Client: The target is a bacterial DUF458 domain-containing protein: MGEGSCYHSPTLGRLSFQEVVDEILAMMAAAPEAPYEVVVGTDSQIYADEVDYVSAIVVHRVGRGGRYFWRREKDERPQSLRERIYREAWLSYETAEELIRALKDRGVSGFQLEIHVDIGRNGRTRDLVEEVVGMILGVGYRVRTKPEAYAASAVADRYT

The starting minibinder is: MSREERRRLMEYIRKFLRPLQEKLDRLERAGDPDNAAFIRAIKRYMSKLRRMLEELEREQAQQ

Here is the predicted structure of the unmutated complex.
């Protein structure tokens, strides 16, 4: 429960997780018949010996603009590529589970949720990405990888 | 791979095995024959993860 639970919005500043849920509900209530897509993703960046994980929640009306929220956590320990990829996947899974539970508790279940793994399935990372994609698919989430995944990297580039 | 990095990787594999097992348990309780292939796929994947974990544990014991 503690560290890194504070979210941020470009227009609303700092938000608790519950406030993020309230904003999503307000968006859906304003156009309840619209199709919504929810995307959750986590990306990591290395600075010196620190790893900075940014998890993003993106909610948009299909074909329209949307809103996004993000949280950051740091780890001052050195971490291998494999560990970072696994942790990114786990953080995204946890965020998606928390979000789905919160929305369902508020009576909302008519949206599509997708997890983004912002690492390509080609080249040096292919086997690692396939491992975590399998885990995410196995627990029942839709998943998208690079180049189609965008959620966490777009937020990380802009706000970190 | 350092001893500490291996420990953390093993921890993440264990974390994923828990929700996979919960998913498998729910599917088996439902008893829907349309899920049979999916149940087999989950079981195969969990077996892969467990073998990976065992190998990492053996490597950890060698240090």
């Amino acid at each position: 429960m503690g560290e890194g639970s504070c979210y941020h919005s470009p227009t609303l500043g700092r938000l608790s997780f519950q406030e993020v849920v309230d904003e999503i509900l307000a968006m859906m209530a304003a156009a309840p018949e619209a199709p919504y897509e929810v995307v959750v993703g986590t990306d990591s960046q290395i600075y010196a010996d620190e790893v900075d994980y940014v998890s993003a929640i993106v909610v948009h009306r299909v074909g329209r603009g949307g809103r996004y929220f993000w949280r950051r956590e740091k780890d001052e320990r050195p971490q291998s590529l494999r560990e970072r990829i696994y942790r990114e996947a786990w953080l995204s899974y946890e965020t998606a589970e928390e979000l789905i539970r919160a929305l369902k508790d508020r009576g909302v279940s008519g949206f599509q949720l997708e997890i983004h793994v912002d690492i390509g399935r080609n080249g040096r990372t292919r086997d690692l990405v396939e491992e975590v994609v399998g885990m995410i698919l196995g627990v029942g989430y839709r998943v998208r990888t690079k180049p189609e995944a965008y959620a966490a990297s777009a937020v990380a580039d802009r706000y970190t | 791979m350092s001893r500490e990095e291996r420990r953390r990787l093993m921890e993440y594999i264990r974390k994923f095995l828990r929700p996979l097992q919960e998913k498998l348990d729910r599917l088996e309780r439902a008893g829907d024959p349309d899920n049979a292939a999916f149940i087999r796929a989950i079981k195969r994947y969990m077996s892969k993860l467990r073998r990976m974990l065992e190998e990492l544990e053996r490597e950890q014991a060698q240090q």

Consultant: All structures and binding outcomes here are computational predictions, and none has been measured.

Client: The first candidate changes binder arginine 8 to glutamate and leucine 20 to valine, both in helix 1. Gain, loss or no change?

Consultant: A predicted loss, so the starting design remains the parent, the best design so far. Neither has a reliable placement on the target, so contacts cannot explain the result.

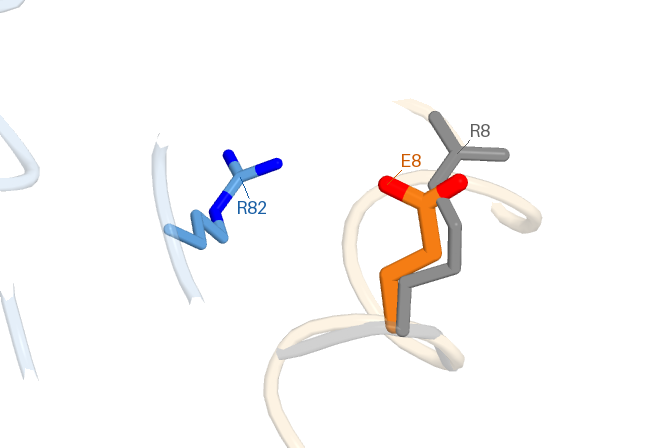
Arginine 8 to glutamate by target Arg82, with the old binder overlaid on the new pose, the old side chain gray, the new orange and target residues blue. Each close-up shows one of several predicted models, with close polar atoms joined by dashes; the text goes by what most predictions agree on, which may be fewer bonds.

Client: Give me a call on phenylalanine 16 to isoleucine, also in helix 1: keep, cut, or indifferent?

Consultant: Cut; predicted binding worsens. A smaller, branched side chain replaces the aromatic ring, and the binder's position stays uncertain.

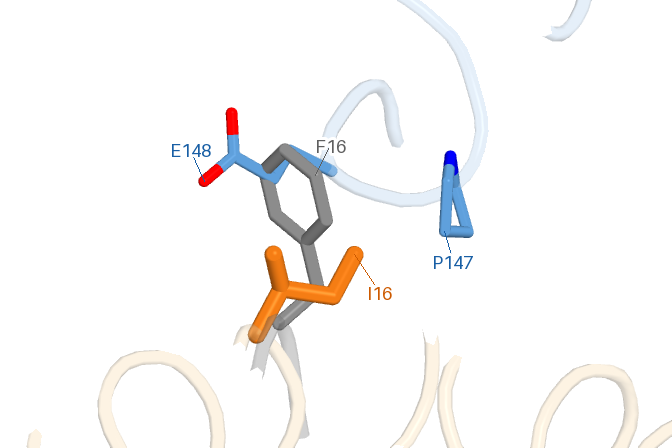
Phenylalanine 16 to isoleucine by target Pro147 and Glu148, with the old binder overlaid on the new pose.

Client: Tell me whether leucine 9 to glutamine with lysine 15 to phenylalanine leaves binding better or worse than the parent's.

Consultant: Worse, as modelled. Helix 1 loses a hydrophobic side chain at one position and gains one at another, without settling on the target.

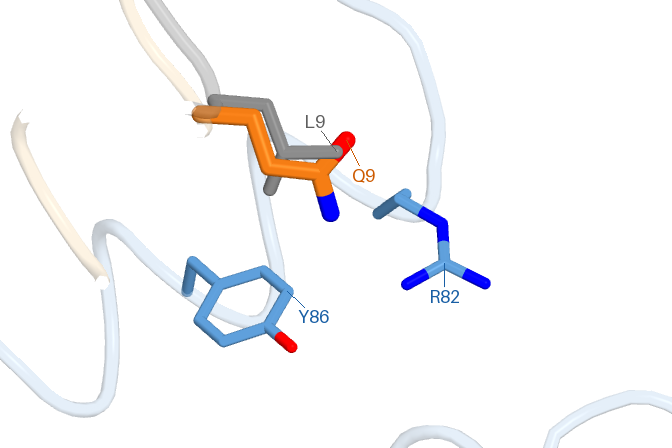
Leucine 9 to glutamine, with target Arg82 and Tyr86.

Client: Gain, loss or no change from tyrosine 12 to phenylalanine, leucine 20 to glutamate and, in helix 2, isoleucine 42 to serine?

Consultant: A computed loss. A hydroxyl goes and two hydrophobic positions turn polar, but there is no dependable structure to suggest which matters.

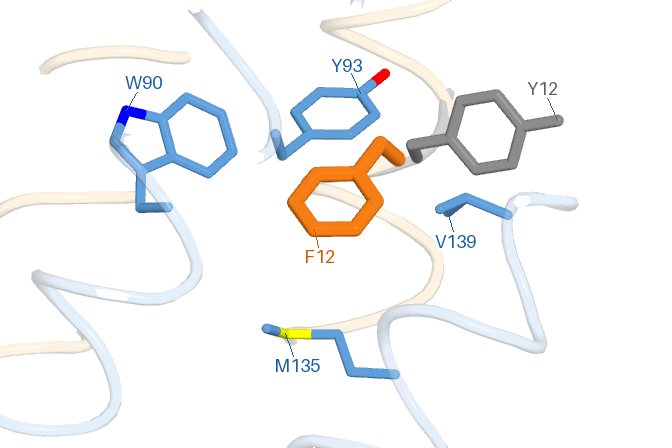
Tyrosine 12 to phenylalanine by target Trp90, Tyr93, Met135 and Val139, with the old binder overlaid on the new pose.

Client: What is your call on arginine 8 to lysine with methionine 52 to arginine, one in each helix?

Consultant: Cut; binding is expected to weaken. Position 8 stays positive and position 52 becomes positive, and how the chains meet remains unresolved.

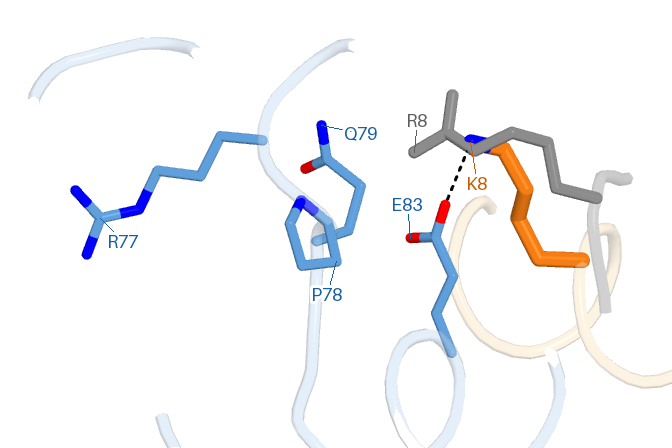
Arginine 8 to lysine, with target Arg77, Pro78, Gln79 and Glu83.

Client: Is binding better or worse with arginine 8 to glycine alone?

Consultant: Worse, in the prediction. Glycine removes a charge and tends to loosen helices, but without a trustworthy pose either explanation is a guess.

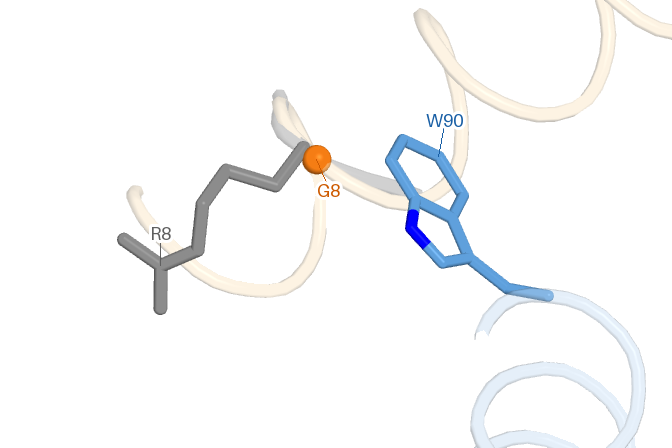
Arginine 8 to glycine by target Trp90, with the old binder overlaid on the new pose.

Client: Gain, loss or no change from phenylalanine 16 to tryptophan?

Consultant: A large predicted gain, and this becomes the parent. The binder now takes a definite position. Its Trp16 lies against target Ala89, Trp90, Tyr93, Met135 and Val139, and hydrogen-bonds to the backbone of Tyr86. The larger ring probably anchors the binder by spanning hydrophobic residues from two helical stretches, while supplying an NH donor that phenylalanine and isoleucine lack.

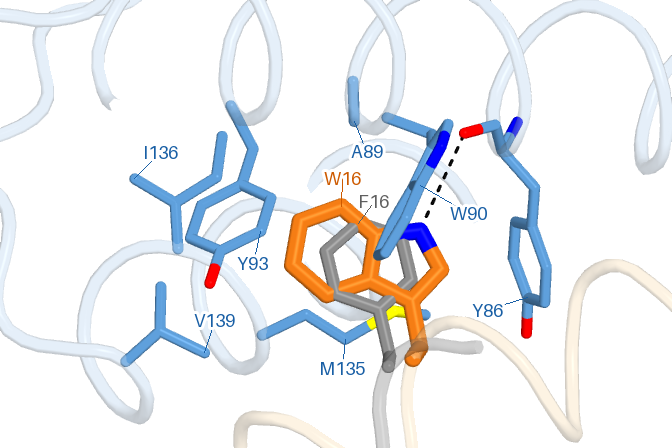
Phenylalanine 16 to tryptophan, with target Tyr86, Ala89, Trp90, Tyr93, Met135 and Val139.

Client: Binder Pro19 touches target Trp90, Tyr93 and Val139, Met52 touches target Arg82, and Glu55 has no steady partner. Keep or cut proline 19 to alanine, methionine 52 to glutamate and glutamate 55 to glutamine?

Consultant: Keep all three; predicted binding improves greatly. Ala19 retains target Trp90 and Tyr93. Glu52 forms a salt bridge with target Arg82 and a hydrogen bond to Tyr86, though it sits near the like-charged Glu131. Gln55 makes no lasting contact, and binder Tyr45 gains target Gly138. Removing proline may regularize helix 1, and the charge pair may secure helix 2, but their contributions cannot be separated.

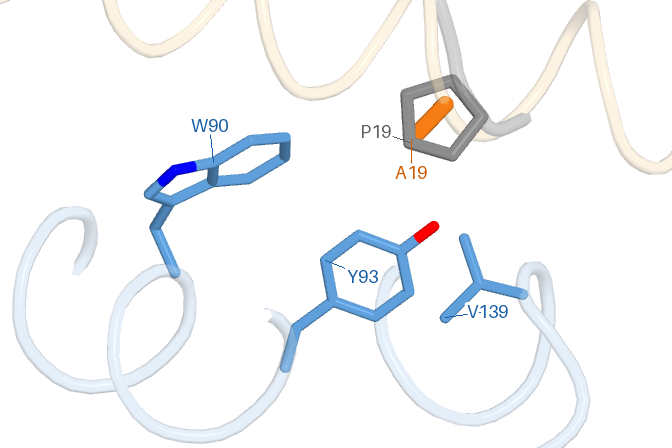
Proline 19 to alanine, with target Trp90, Tyr93 and Val139.

Client: Binder Glu5 grazes the target loop from Pro78 to Ser80 and nearby Glu83, while Ile13 rests on target Tyr86. Better or worse with glutamate 5 to aspartate and isoleucine 13 to glutamate?

Consultant: Far worse, as computed. Asp5 sits near the negative target Glu83. Glu13 still meets target Tyr86, but binder Tyr12 loses its packing against both of those target residues, although Trp16 regains its backbone hydrogen bond. Charge repulsion and a carboxylate in a hydrophobic contact are both plausible costs.

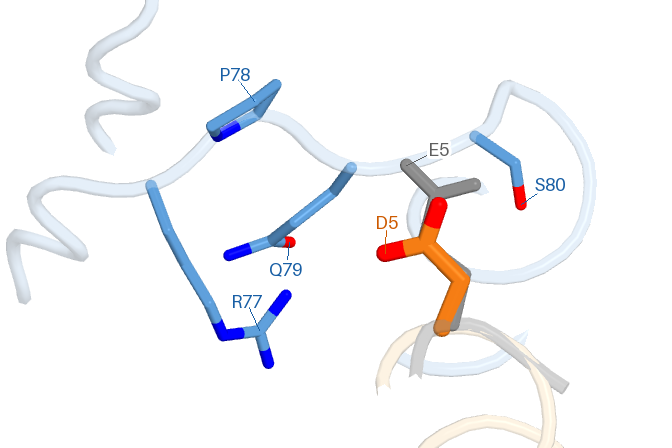
Glutamate 5 to aspartate, with target Arg77, Pro78, Gln79 and Ser80.

Client: The parent's Trp16 contacts target Ala89, Trp90, Tyr93, Met135 and Val139. Gain, loss or no change from returning tryptophan 16 to phenylalanine?

Consultant: A large predicted loss. Phe16 no longer reaches target Tyr93 or Val139. Binder Tyr12, Ala19 and Ile42 also lose their packing on target Glu83, Trp90 and Gly138, respectively. This suggests that the larger ring both fills the site and seats the surrounding interface.

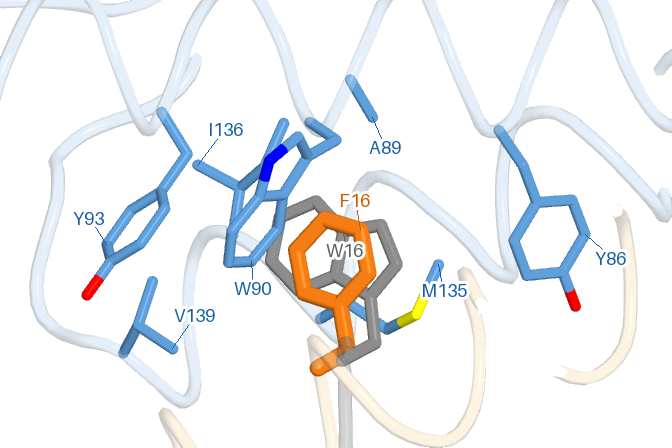
Tryptophan 16 to phenylalanine, with target Ala89, Trp90, Tyr93, Met135 and Val139.

Client: Binder Tyr12 lies against target Glu83, Tyr86, Arg87 and Trp90, hydrogen-bonding to Arg87. Phe38, in binder helix 2, meets target Leu137 and Gly138. Your call on tyrosine 12 to phenylalanine, tryptophan 16 to glutamate and phenylalanine 38 to tyrosine?

Consultant: Cut; modelled binding worsens sharply, and the binder loses its defined placement. A charge in tryptophan's hydrophobic site is the likeliest cause, though the other changes may contribute.

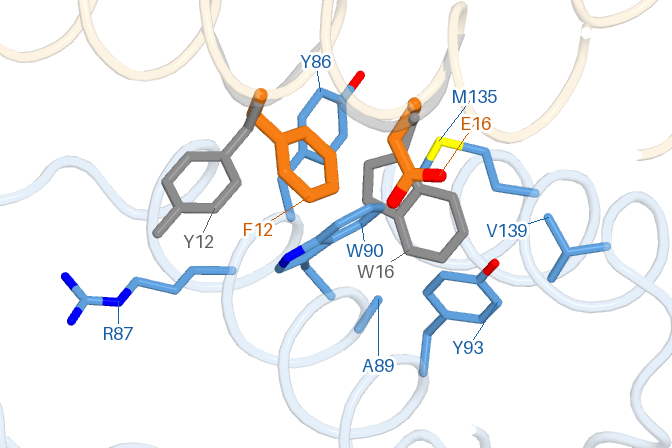
Tyrosine 12 to phenylalanine and tryptophan 16 to glutamate, overlaid on the parent's pose by target Tyr86, Arg87, Trp90 and Met135.

Client: Binder Arg8 forms a salt bridge with target Glu83, hydrogen-bonds to the Pro78 backbone and touches the like-charged Arg77. Leu20 covers target Gly138 and Val139, and Leu49 meets target Glu131 and Met135. Better or worse with arginine 8 to alanine, leucine 20 to glutamine and leucine 49 to glutamine?

Consultant: Far worse by prediction, with no reliable pose left. Losing a charge pair while making a hydrophobic contact on each helix polar probably removes too much support at once.

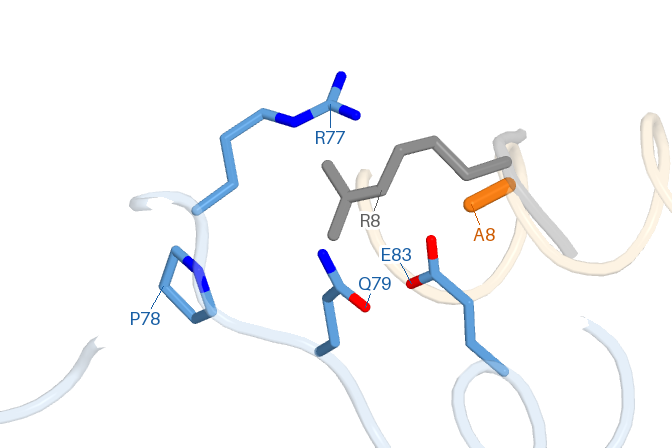
Arginine 8 to alanine, overlaid on the parent's pose by target Arg77, Pro78 and Glu83.

Client: Binder Glu11 has no stable target contact, and Tyr45 in helix 2 lies over target Gly134 and Gly138. Gain, loss or no change from glutamate 11 to glycine and tyrosine 45 to valine?

Consultant: A predicted gain, and both carry forward. Gly11 likewise has no partner, Val45 meets target Gly134 and Met135, and binder Glu5 now rests on target Pro78. A compact side chain may fit better against this helix, where glycines leave the backbone exposed, but the valine's effect is not isolated.

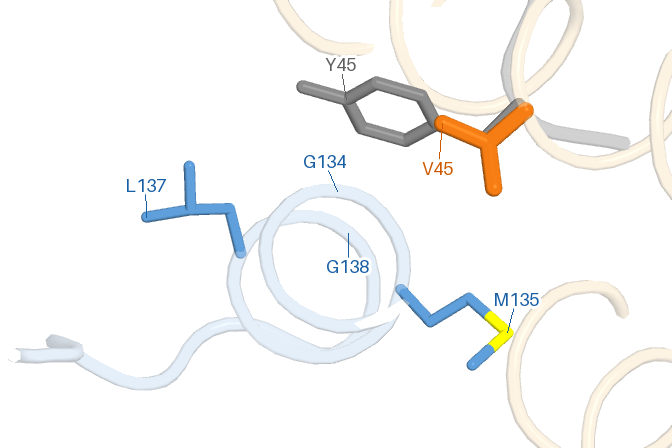
Tyrosine 45 to valine, with target Gly134, Met135, Leu137 and Gly138.

Client: In this parent, Phe38 touches target Gly138. Phenylalanine 38 to asparagine: keep, cut, or indifferent?

Consultant: Indifferent; predicted binding is about flat, so the parent stays. Asn38 makes no persistent contact, which suggests that the ring contributes little here.

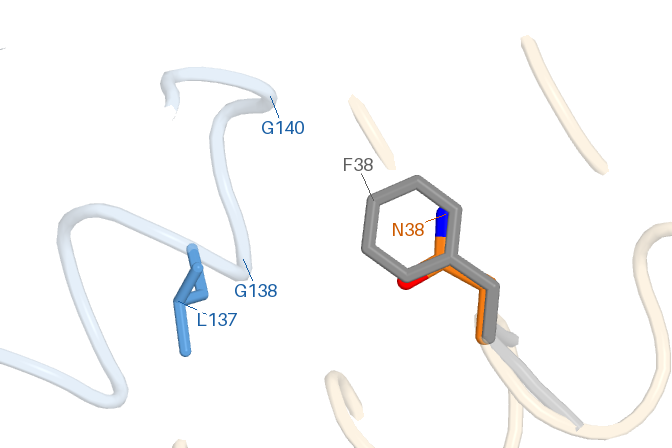
Phenylalanine 38 to asparagine, with target Leu137, Gly138 and Gly140.

Client: Binder Leu9 sits against target Arg82 and Tyr86, and Lys15 against target Trp90. Better or worse with leucine 9 to lysine and lysine 15 to phenylalanine?

Consultant: Far worse, as modelled, and the placement becomes uncertain. Lys9 could repel target Arg82, and Phe15 could spoil a favorable contact between lysine and the target's aromatic ring. Both candidates that replace Leu9 also carry Phe15, so either position could be responsible.

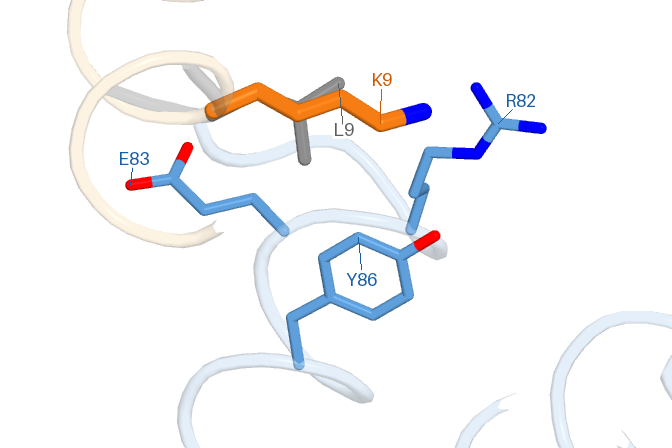
Leucine 9 to lysine, overlaid on the parent's pose by target Arg82, Glu83 and Tyr86.

Client: Binder Leu20 still covers target Gly138 and Val139. Gain, loss or no change from leucine 20 to phenylalanine?

Consultant: A large computed loss. Phe20 keeps those partners and adds target Met135, but binder Val45 loses target Gly134. The rigid, bulkier ring may wedge helix 2 away, so an added contact need not mean a better fit.

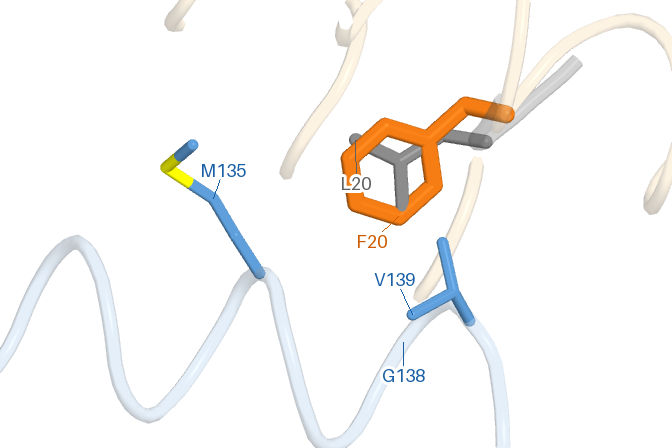
Leucine 20 to phenylalanine, with target Met135, Gly138 and Val139.

Client: One turn beyond Leu20, binder Lys23 touches target Val139. Your call on leucine 20 to alanine with lysine 23 to histidine?

Consultant: Cut; expected binding falls steeply. Ala20 only brushes target Gly138 and Val139, while His23 touches both and hydrogen-bonds to the Gly138 backbone. Binder Trp16 gains target Ile136, and Phe38 shifts from target Gly138 to Leu137. Alanine probably leaves a gap that these contacts cannot offset, though histidine may share the blame.

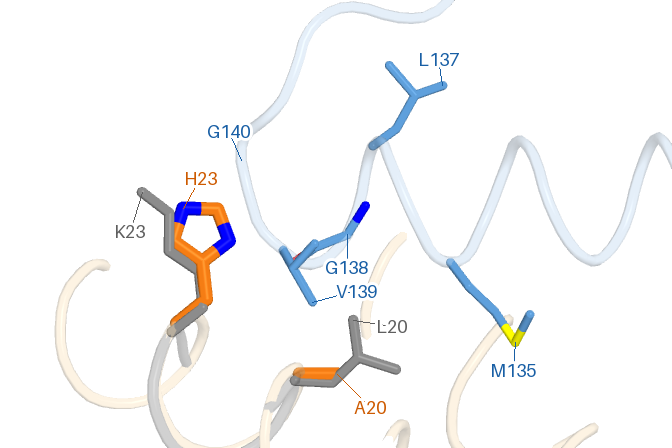
Lysine 23 to histidine and leucine 20 to alanine, with target Met135, Leu137, Gly138 and Val139.

Client: Binder Tyr12 retains target Glu83, Tyr86, Arg87 and Trp90, including the Arg87 hydrogen bond, and Lys23 retains target Val139. Better or worse with tyrosine 12 to leucine and lysine 23 to asparagine?

Consultant: Better, by prediction, and this becomes the parent. Leu12 keeps target Tyr86, Arg87 and Trp90 without the hydrogen bond. Asn23 keeps target Val139 and hydrogen-bonds to the Gly138 backbone. Binder Leu9, Phe38 and Leu49 gain target Glu83, Leu137 and Tyr86, respectively, while Trp16 loses target Tyr93. Leucine may let the helices settle more snugly, and asparagine may satisfy exposed backbone at the target helix's end. Either could account for the gain.

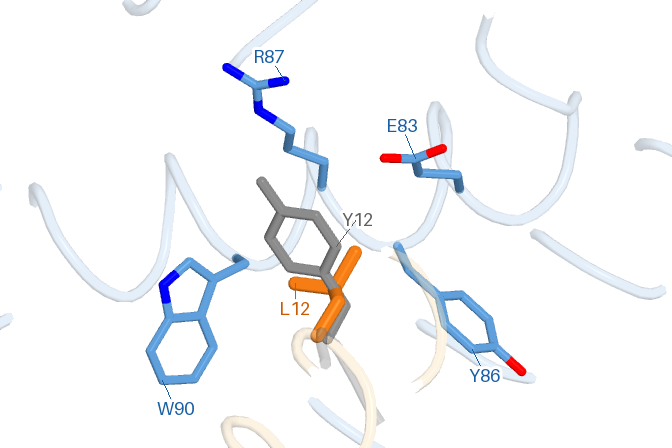
Tyrosine 12 to leucine, with target Glu83, Tyr86, Arg87 and Trp90.

Client: Binder Glu5 touches target Pro78, Phe38 touches target Leu137 and Gly138, and Leu49 touches target Tyr86 and Met135. Gain, loss or no change from glutamate 5 to aspartate, phenylalanine 38 to tyrosine and leucine 49 to threonine?

Consultant: Essentially no predicted change, so the parent stays. Tyr38 rests on target Leu137 and hydrogen-bonds to the backbones of Leu137 and Gly140. Asp5 only skims target Pro78 and Glu83, Thr49 hardly reaches target Met135, and binder Leu9 loses target Tyr86. The new hydrogen bonds may balance the lost packing.

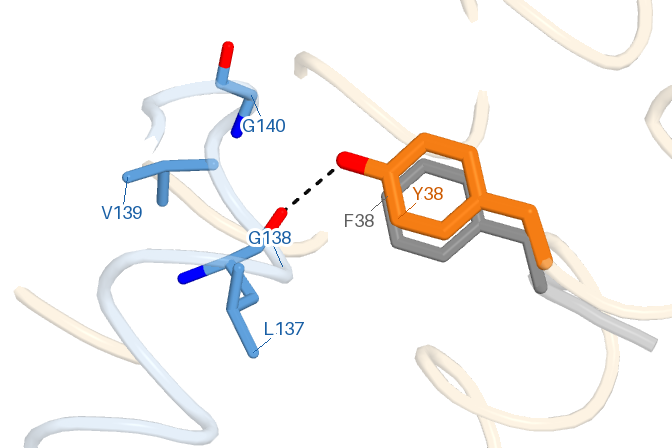
Phenylalanine 38 to tyrosine, with target Leu137, Gly138, Val139 and Gly140.

Client: Which design comes out best overall?

Consultant: The current parent, carrying Gly11, Leu12, Trp16, Ala19, Asn23, Val45, Glu52 and Gln55. Its interface is confidently modelled, and it is predicted to bind far better than the start: MSREERRRLMGLIRKWLRALQENLDRLERAGDPDNAAFIRAIKRVMSKLRRELEQLEREQAQQ

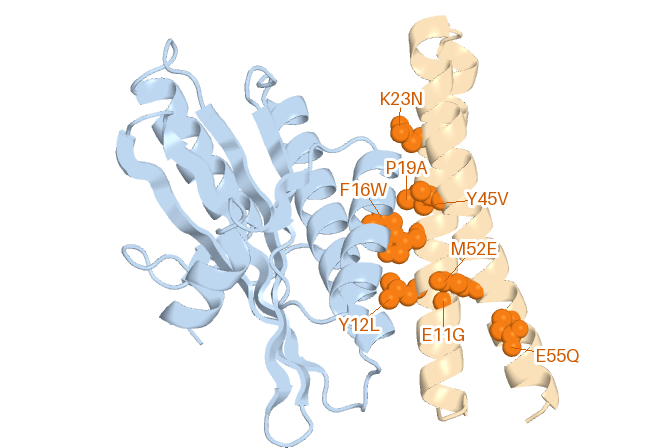
The final complex, with the target pale blue, the binder pale orange and side chains that differ from the start as orange spheres.

Client: What does this target want from a binder?

Consultant: The predictions favor a closely fitted hydrophobic center. The clearest evidence is for tryptophan at binder position 16, against target Ala89, Trp90, Met135 and Val139. Position 20 appears to need leucine's intermediate size over target Gly138 and Val139. Around these, the favored design puts aliphatic residues at binder positions 9, 12, 13 and 49 on target Tyr86, alanine at 19 on target Trp90 and Tyr93, and valine at 45 on target Gly134 and Met135.

At the rim, it pairs binder Arg8 with target Glu83, Lys48 with target Glu131 and Glu52 with target Arg82. Binder Lys15 rests on target Trp90, and Asn23 bonds to the target's Gly138 backbone. These surrounding choices are less certain, because they rest mostly on combined changes and Lys48 is never varied. Position 38 looks tolerant.

The predictions argue against a smaller or charged residue at 16 and an aromatic ring at 20. More tentatively, they disfavor a tiny or polar residue at 20, proline at 19, and charges at the hydrophobic positions 9 and 13.